Substitutions in a minibinder against a DUF2141 protein

The target was a DUF2141 domain-containing protein from Prevotellaceae, possibly a single domain of it.

Target sequence: MKKIMLSATLLMLFSCATFAQNLEITISGIRNSKGKILLMIESDNLKTPNKYMSEITGKSCNFVLNNIQEGTYKISAFHDENGNYEIDKDEKGIPTEGFILKTIKINKTDLVSKKDTKIDTKLFYPKTAE

Starting binder, 82 residues: PFEVERIFRTAKDDDEAMERLFNLLARLIKFASDDETIETIRAVAREAKRNGLPDNFRMLISLFSGFSPRVRREIRRILAGQ

Folding the sequences together gives this model.
């Protein structure tokens, strides 16, 4: 009988770890279907940046991050049109690919509400060098 | 410095502010002296902090590799002071 209570306690600990808020990121304004969208998320509570990739099937793409903790998140993405995994720059060192930059803060009150955090942003394409 | 303050005051959202700042930084690389560039970047850092966007500015300026070594040293100093 007492061993059953210990098993239930362990299950409750695992169940608590699975309940977390999601972060949804929708990137719109994709000009063409060449290459991919690369996204990076940095935070003090991440040992290394989290990196994501999306194929391009339309004018927008969606990223969903599960189990978001409280903290400040730095989100960057770019349209890697030639597949080199780097944001291309012109001969003067000025970026030429479409990109987004966002900073968000997730507080405990945001997590308690259990409502997903949604970010809708549009790629900014710099004027081509030339 | 009033051009930079105007960007933050008149942009409809943070995305427009960052786009206009991007274009400003590109113009500095193309057309400005090191002294003009440094003064402008100091103003951008100050206004970004005042408007709650210091990390956005840090991410934005890090995309560029076209600043001179002297300007890059000043950028590092400015970012260390945030």
């Amino acid at each position: 009988m007492k061993k059953i209570m210990l098993s239930a306690t362990l299950l409750m600990l695992f169940s608590c770890a699975t309940f977390a808020q999601n972060l949804e990121i929708t990137i719109s304004g994709i000009r063409n279907s060449k290459g991919k969208i690369l996204l990076m998320i940095e935070s003090d509570n991440l040992k290394t940046p989290n990196k994501y990739m999306s194929e391009i099937t339309g004018k927008s793409c969606n990223f969903v991050l599960n189990n978001i903790q409280e903290g400040t998140y730095k989100i960057s993405a770019f349209h890697d049109e030639n597949g080199n995994y780097e944001i291309d720059k012109d001969e003067k060192g000025i970026p030429t690919e479409g990109f987004i930059l966002k900073t968000i803060k997730i507080n405990k009150t945001d997590l308690v509400s259990k409502k997903d955090t949604k970010i809708d942003t549009k790629l900014f394409y710099p004027k081509t060098a030339e | 410095p009033f051009e930079v303050e105007r960007i933050f005051r008149t942009a409809k959202d943070d995305d427009e502010a960052m786009e206009r700042l991007f274009n400003l930084l590109a113009r500095l690389i193309k057309f400005a002296s090191d002294d003009e560039t440094i003064e402008t970047i100091r103003a951008v850092a100050r206004e970004a902090k005042r408007n709650g966007l210091p990390d956005n500015f840090r991410m934005l300026i890090s995309l560029f590799s076209g600043f001179s070594p002297r300007v890059r040293r000043e950028i590092r100093r400015i970012l260390a002071g945030q």

Binding was never measured; every structure and outcome here came from computational prediction.

Trial 1. We began with E19W+S65Y. Binder E19, in helix 2, lay against target F124, while S65, in a binder loop, touched target K89 and made a backbone hydrogen bond with G93. The prediction left the working design, our starting sequence, as much the better binder. Both aromatic replacements kept those contacts, but binder D55 lost its salt bridge to target K74. The added bulk may have shifted the binder without finding new partners.

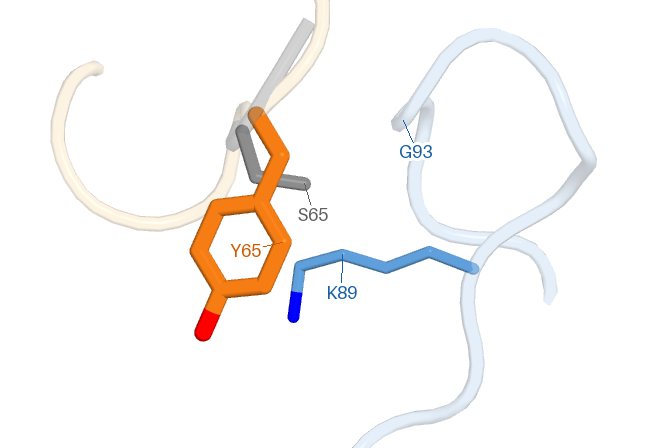
S65Y beside target K89 and G93, with the old side chain gray, the new one orange and target residues blue. Each close-up shows one of several predicted models, with close polar atoms joined by dashes; the text counts only contacts that most of the models share.

Trial 2. Next came F64M+G66V, in that same binder loop. F64 rested on target I94 and P95, and G66 grazed K92 and G93. Against the working design, the variant was predicted to bind far more weakly. V66 pressed closer to K92 and G93, but M64 lost P95, although binder L63 reached it. Binder S65 lost its hydrogen bond, and L60 left target F99. Perhaps the loop needed the flat ring, glycine's flexibility, or both.

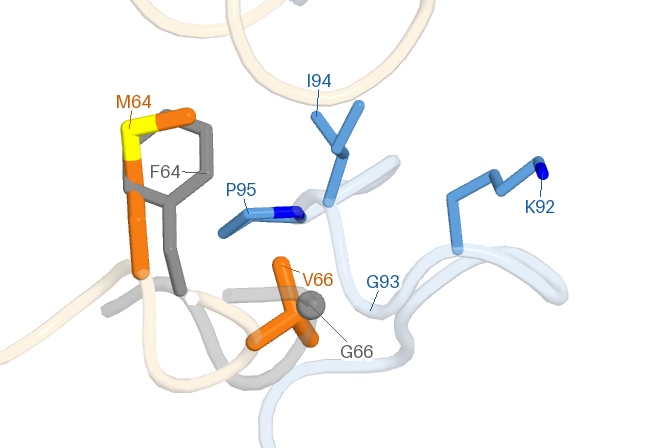
F64M+G66V with target K92, G93, I94 and P95.

Trial 3. F22W+K30R altered helix 2, where binder F22 nestled among target I94, P95, F99, F124 and P126, and K30 touched I94. The computed effect on binding was strongly unfavorable. R30 added a salt bridge to target D90 and contact with E130, but W22 lost P95. The larger ring probably fitted this hydrophobic patch poorly.

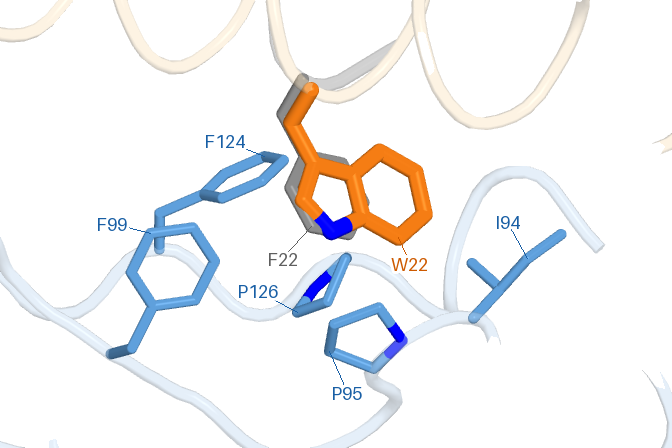
F22W among target I94, P95, F99, F124 and P126.

Trial 4. In E19I+M59W, we replaced the binder's glutamate beside target F124 and its helix 4 methionine, which lay on the strand residues K74 and L101. The binder bearing these substitutions underperformed the working design in the model. I19 still met F124, while W59 traded K74 for S76 and F99. Binder N56 gained contact with target L101 and L60 lost it, suggesting that the rigid ring disturbed the helix's seating.

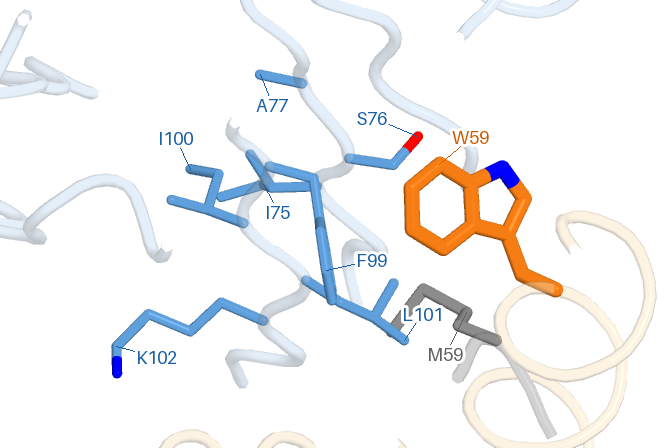
M59W near target S76, F99 and L101.

Trial 5. E19A+M59R revisited the same binder positions, facing target F124 and the K74 and L101 pair. The predicted outcome was essentially no change, and the working design stayed. A19 still touched F124. R59 kept methionine's partners and added hydrogen bonds to target T103 and the backbone of I75 and K102. Their benefit may have been offset by the cost of stripping water from a charged group.

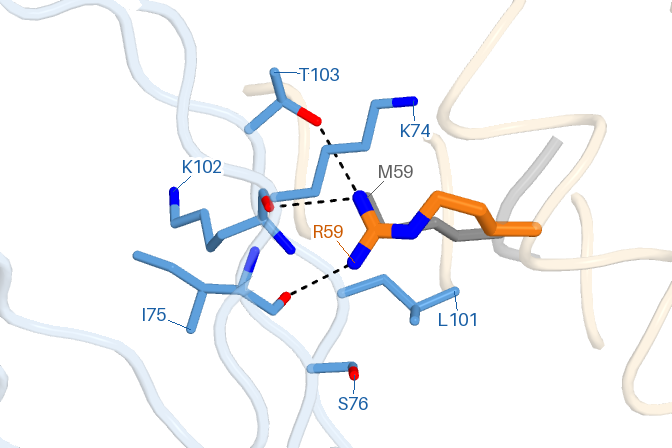
R59 from M59R beside target K74, I75, L101, K102 and T103.

Trial 6. D15N+E19V replaced binder D15, which formed a salt bridge from helix 2 to target K102, and E19, the neighbor of target F124. Afterward, the modelled complex was about equally stable, so we kept neither substitution. N15 only brushed target T121, and V19 stayed on F124. Apparently neither acidic group was essential.

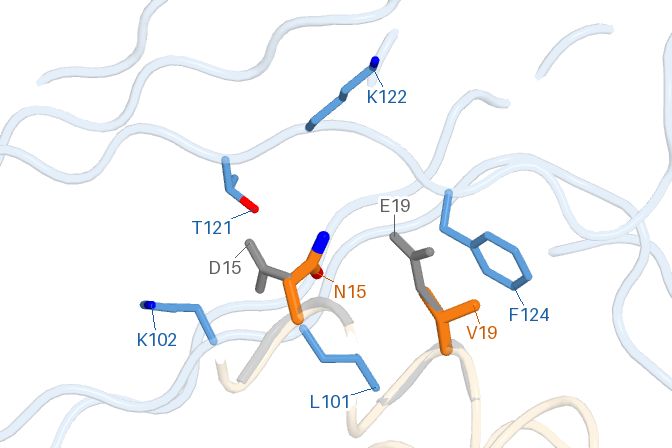
D15N+E19V near target K102, T121 and F124.

Trial 7. D15E+K30R changed the binder's aspartate paired with target K102 and its lysine resting on I94. With these substitutions, the working design was predicted to be outperformed, and the variant took its place. E15 exchanged the salt bridge for a hydrogen bond to target T121. R30 kept I94 and bridged to D90, plausibly because arginine's broad charged tip suits a carboxylate. This made F22W the likelier problem in trial 3.

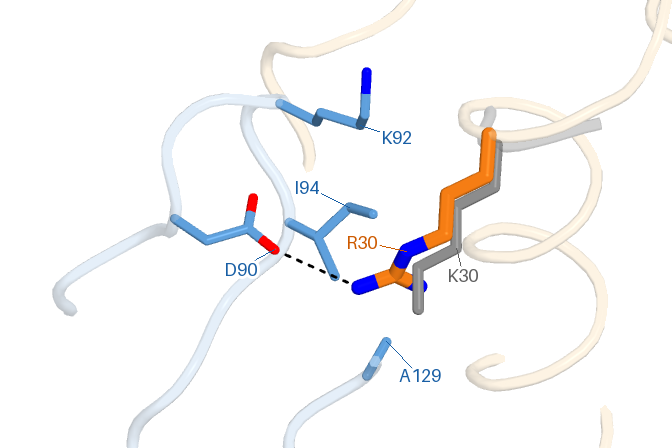
K30R with target D90, K92, I94 and A129.

Trial 8. We then tried F31H+N56L. Binder F31 had no lasting target contact, and N56, in helix 4, hydrogen-bonded to target T103. Compared with the working design, the variant was expected to bind more tightly, and both substitutions were carried forward. H31 stayed clear of the target, while L56 settled against L101. Binder L63 gained a backbone hydrogen bond to target K89, as S65 lost touch with that lysine. Leucine probably extended the hydrophobic interface, although it was not tested alone.

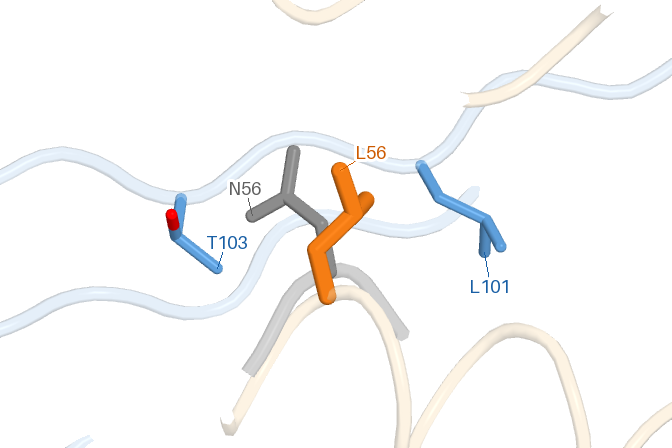
N56L beside target L101 and T103.

Trial 9. E19H+R30K replaced binder E19, against target F124, and R30, which bridged to D90 and touched I94 and A129. The predicted effect was unfavorable. H19 retained F124, but K30 held only I94, and binder D55 lost its salt bridge to target K74. That fitted a role for arginine's longer reach, though histidine may also have contributed.

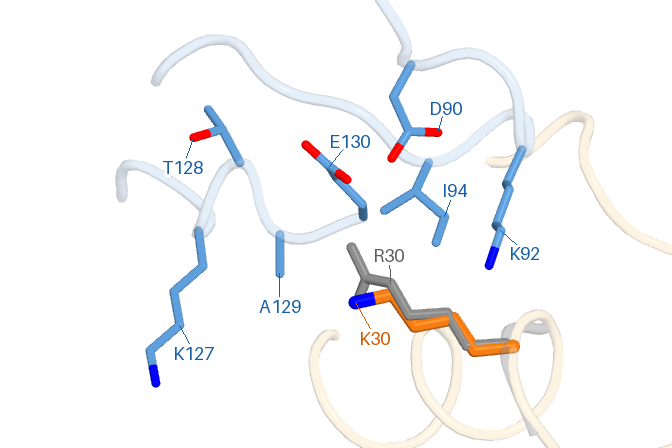
R30K near target D90, I94 and A129.

Trial 10. In M18V+E74A, binder M18 had leaned from helix 2 onto target F99, while binder E74, in helix 5, had no steady partner on the target. The variant outperformed the working design in the prediction and replaced it. V18 kept F99, A74 remained outside the interface, and binder L63 lost its hydrogen bond to target K89. The contacts did not explain the gain.

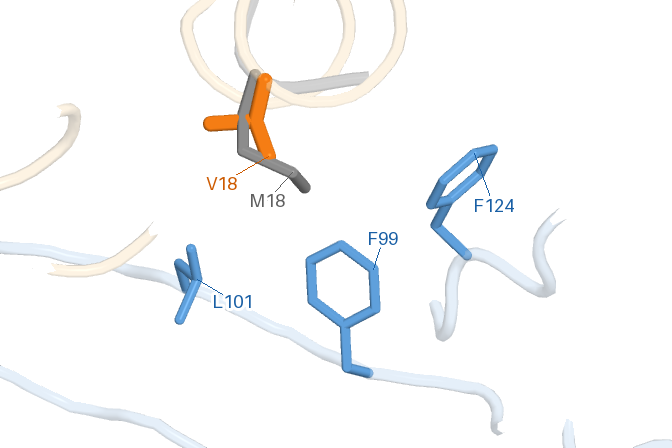
M18V with target F99, L101 and F124.

Trial 11. Next was E5D+N23D. Binder E5, in helix 1, lay away from the interface, and N23 just skimmed target F124. Computed binding showed no real change, and we kept the working design. D5 remained uninvolved and D23 still only skimmed F124, so there was probably little to gain or lose.

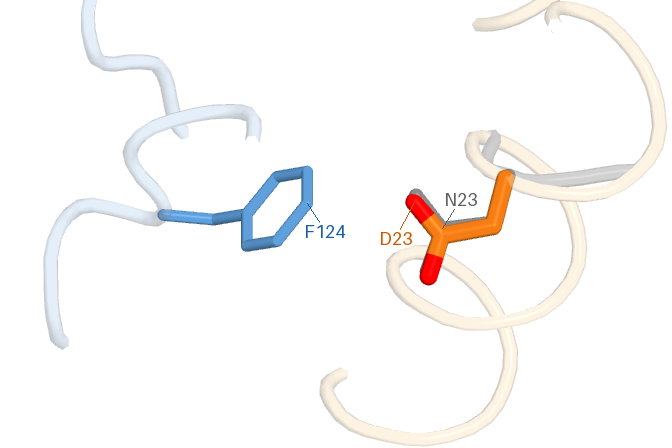
N23D beside target F124.

Trial 12. K12R+E15D altered binder K12, a loop residue without lasting target contact, and E15, hydrogen-bonded to target T121. Following these substitutions, the predicted complex was about as stable as the working design's, and neither was retained. R12 found no partner, while D15 kept T121 and regained the K102 salt bridge. An exposed ion pair may be worth little in competition with water.

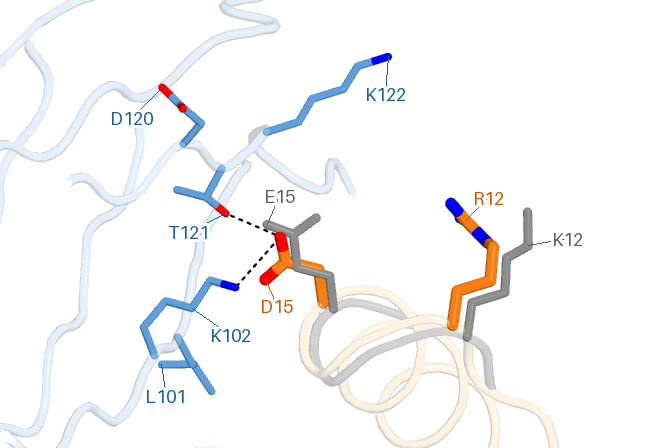
E15D+K12R, with target K102, D120 and T121.

Trial 13. E15D+P54L again shortened the binder's glutamate at target T121, and replaced P54, a helix 4 residue off the interface. The variant was predicted to match the working design, which stayed in place. D15 bridged to target K102 without the T121 bond, and L54 made no steady contact. With either acid apparently acceptable at position 15, arginine looked the likelier source of the gain in trial 7.

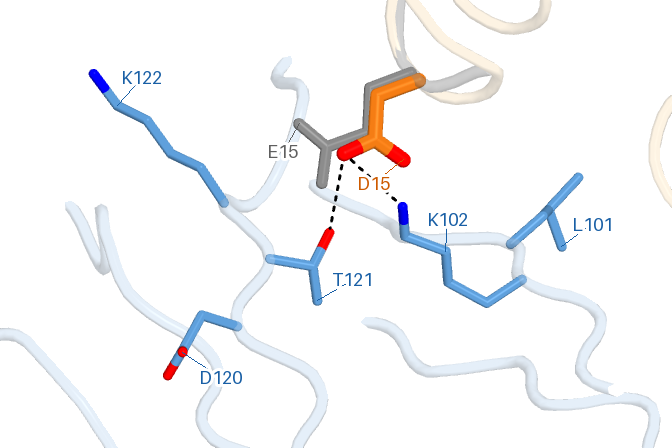
E15D near target K102 and T121.

Trial 14. I29W+L63G involved both contacting helices. Binder I29 sat against the target loop at K92 and I94, and L63 covered the strand residues F99 and L101. Relative to the working design, predicted binding was far weaker. The model could not place this binder reliably, so its contacts were uncertain. Tryptophan may have crowded the loop, while glycine could have left a cavity and loosened its helix.

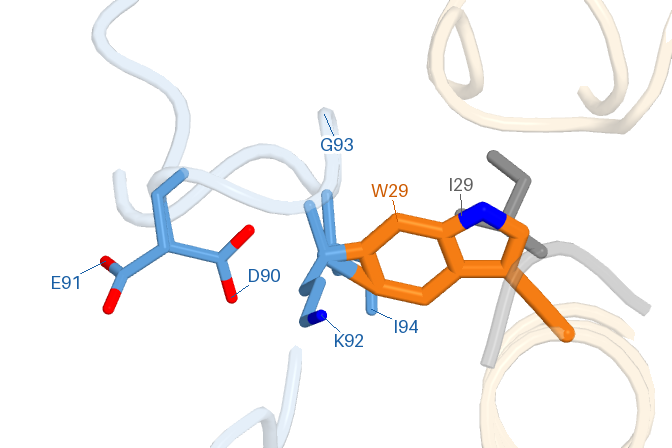
I29W near target K92, G93 and I94.

Trial 15. N23D+S62A changed binder N23, at the fringe of target F124, and S62, which had no persistent target contact from helix 4. The computed effect was roughly neutral, and the working design stood. Neither replacement gained a partner. Binder R30 slipped off target A129, suggesting that this contact mattered little.

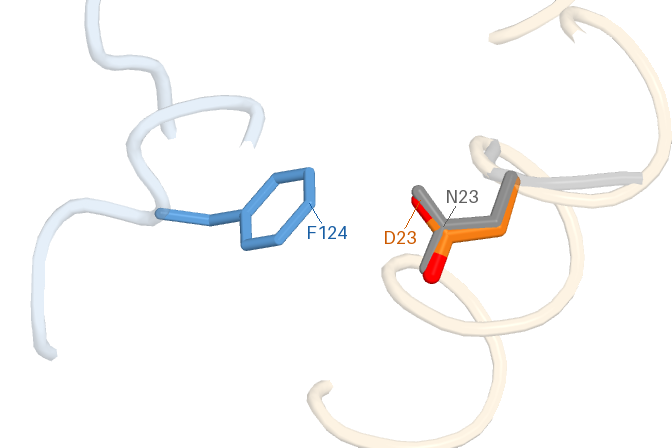
N23D next to target F124.

Trial 16. We turned to M59Q+F64L. Binder M59 spanned target K74, I75 and L101, and F64 covered I94 and P95. The binder carrying these substitutions fell short of the working design in the model. Q59 held only L101, and L64 only I94. Binder V18 left target F99 and L56 left L101 and K102, although L63 regained its hydrogen bond to K89. Reduced hydrophobic coverage was a likely cause.

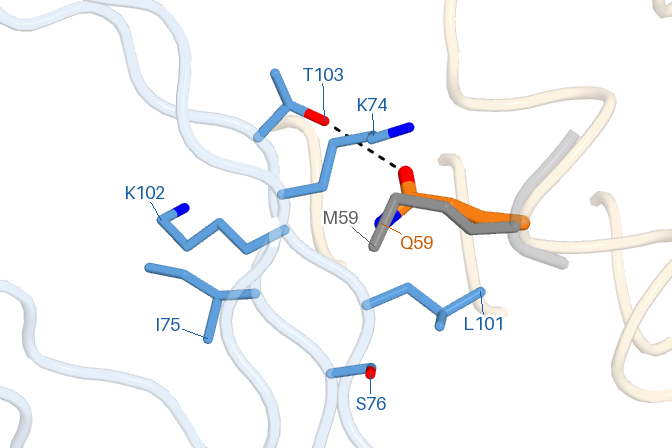
M59Q with target K74, I75 and L101.

Trial 17. F22L+L56N replaced binder F22, amid target I94, P95, F99, F124 and P126, and L56, against L101 and K102. The predicted outcome was a large decline. L22 lost I94 and P95, and N56 returned to hydrogen-bonding with T103. Binder L63 traded target L101 for I87, and R30 left A129. Both substitutions removed nonpolar contact, so either could have been responsible.

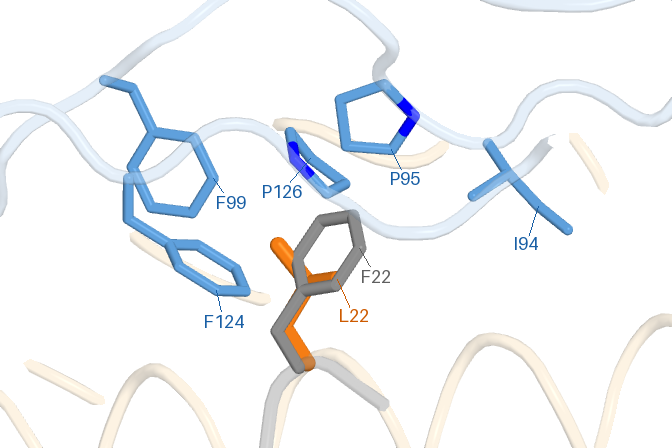
F22L among target I94, P95, F99, F124 and P126.

The best design was therefore the one from trial 10, carrying D15E+M18V+K30R+F31H+N56L+E74A. It was predicted to bind far better than the start, with a confidently modelled interface.

Final binder: PFEVERIFRTAKDDEEAVERLFNLLARLIRHASDDETIETIRAVAREAKRNGLPDLFRMLISLFSGFSPRVRRAIRRILAGQ

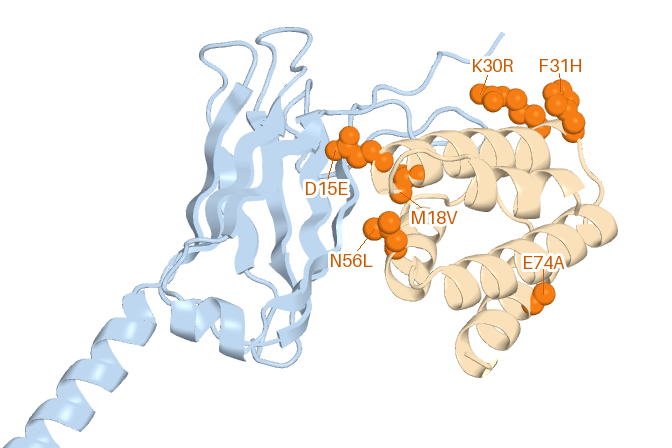
The final complex, with the target pale blue, the binder pale orange and side chains that differ from the start as orange spheres.

So what did this target want? Substitutions always came in pairs, so individual preferences remained inferences. The predictions favored phenylalanine at binder position 22, reaching from target I94 and P95 to F99, F124 and P126, and another at 64, over I94 and P95. They favored a nonpolar face on helix 4, with binder L56, M59, L60 and L63 covering the strand surface around target F99 and L101, though arginine seemed tolerable at 59. On helix 2, binder V18 met target F99, A26 and I29 met I94, and R30 supplied the preferred salt bridge to D90. Binder S65 and G66 held target G93 through backbone hydrogen bonds.

Binder positions 15 and 23 looked forgiving, and 19 accepted small side chains. The predictions argued against replacing either phenylalanine, stripping the side chain from 63, or adding bulk at binder positions 29, 65 and 66. Every variant that introduced tryptophan fared worse in the model, and extra polar contacts alone did not assure a predicted gain.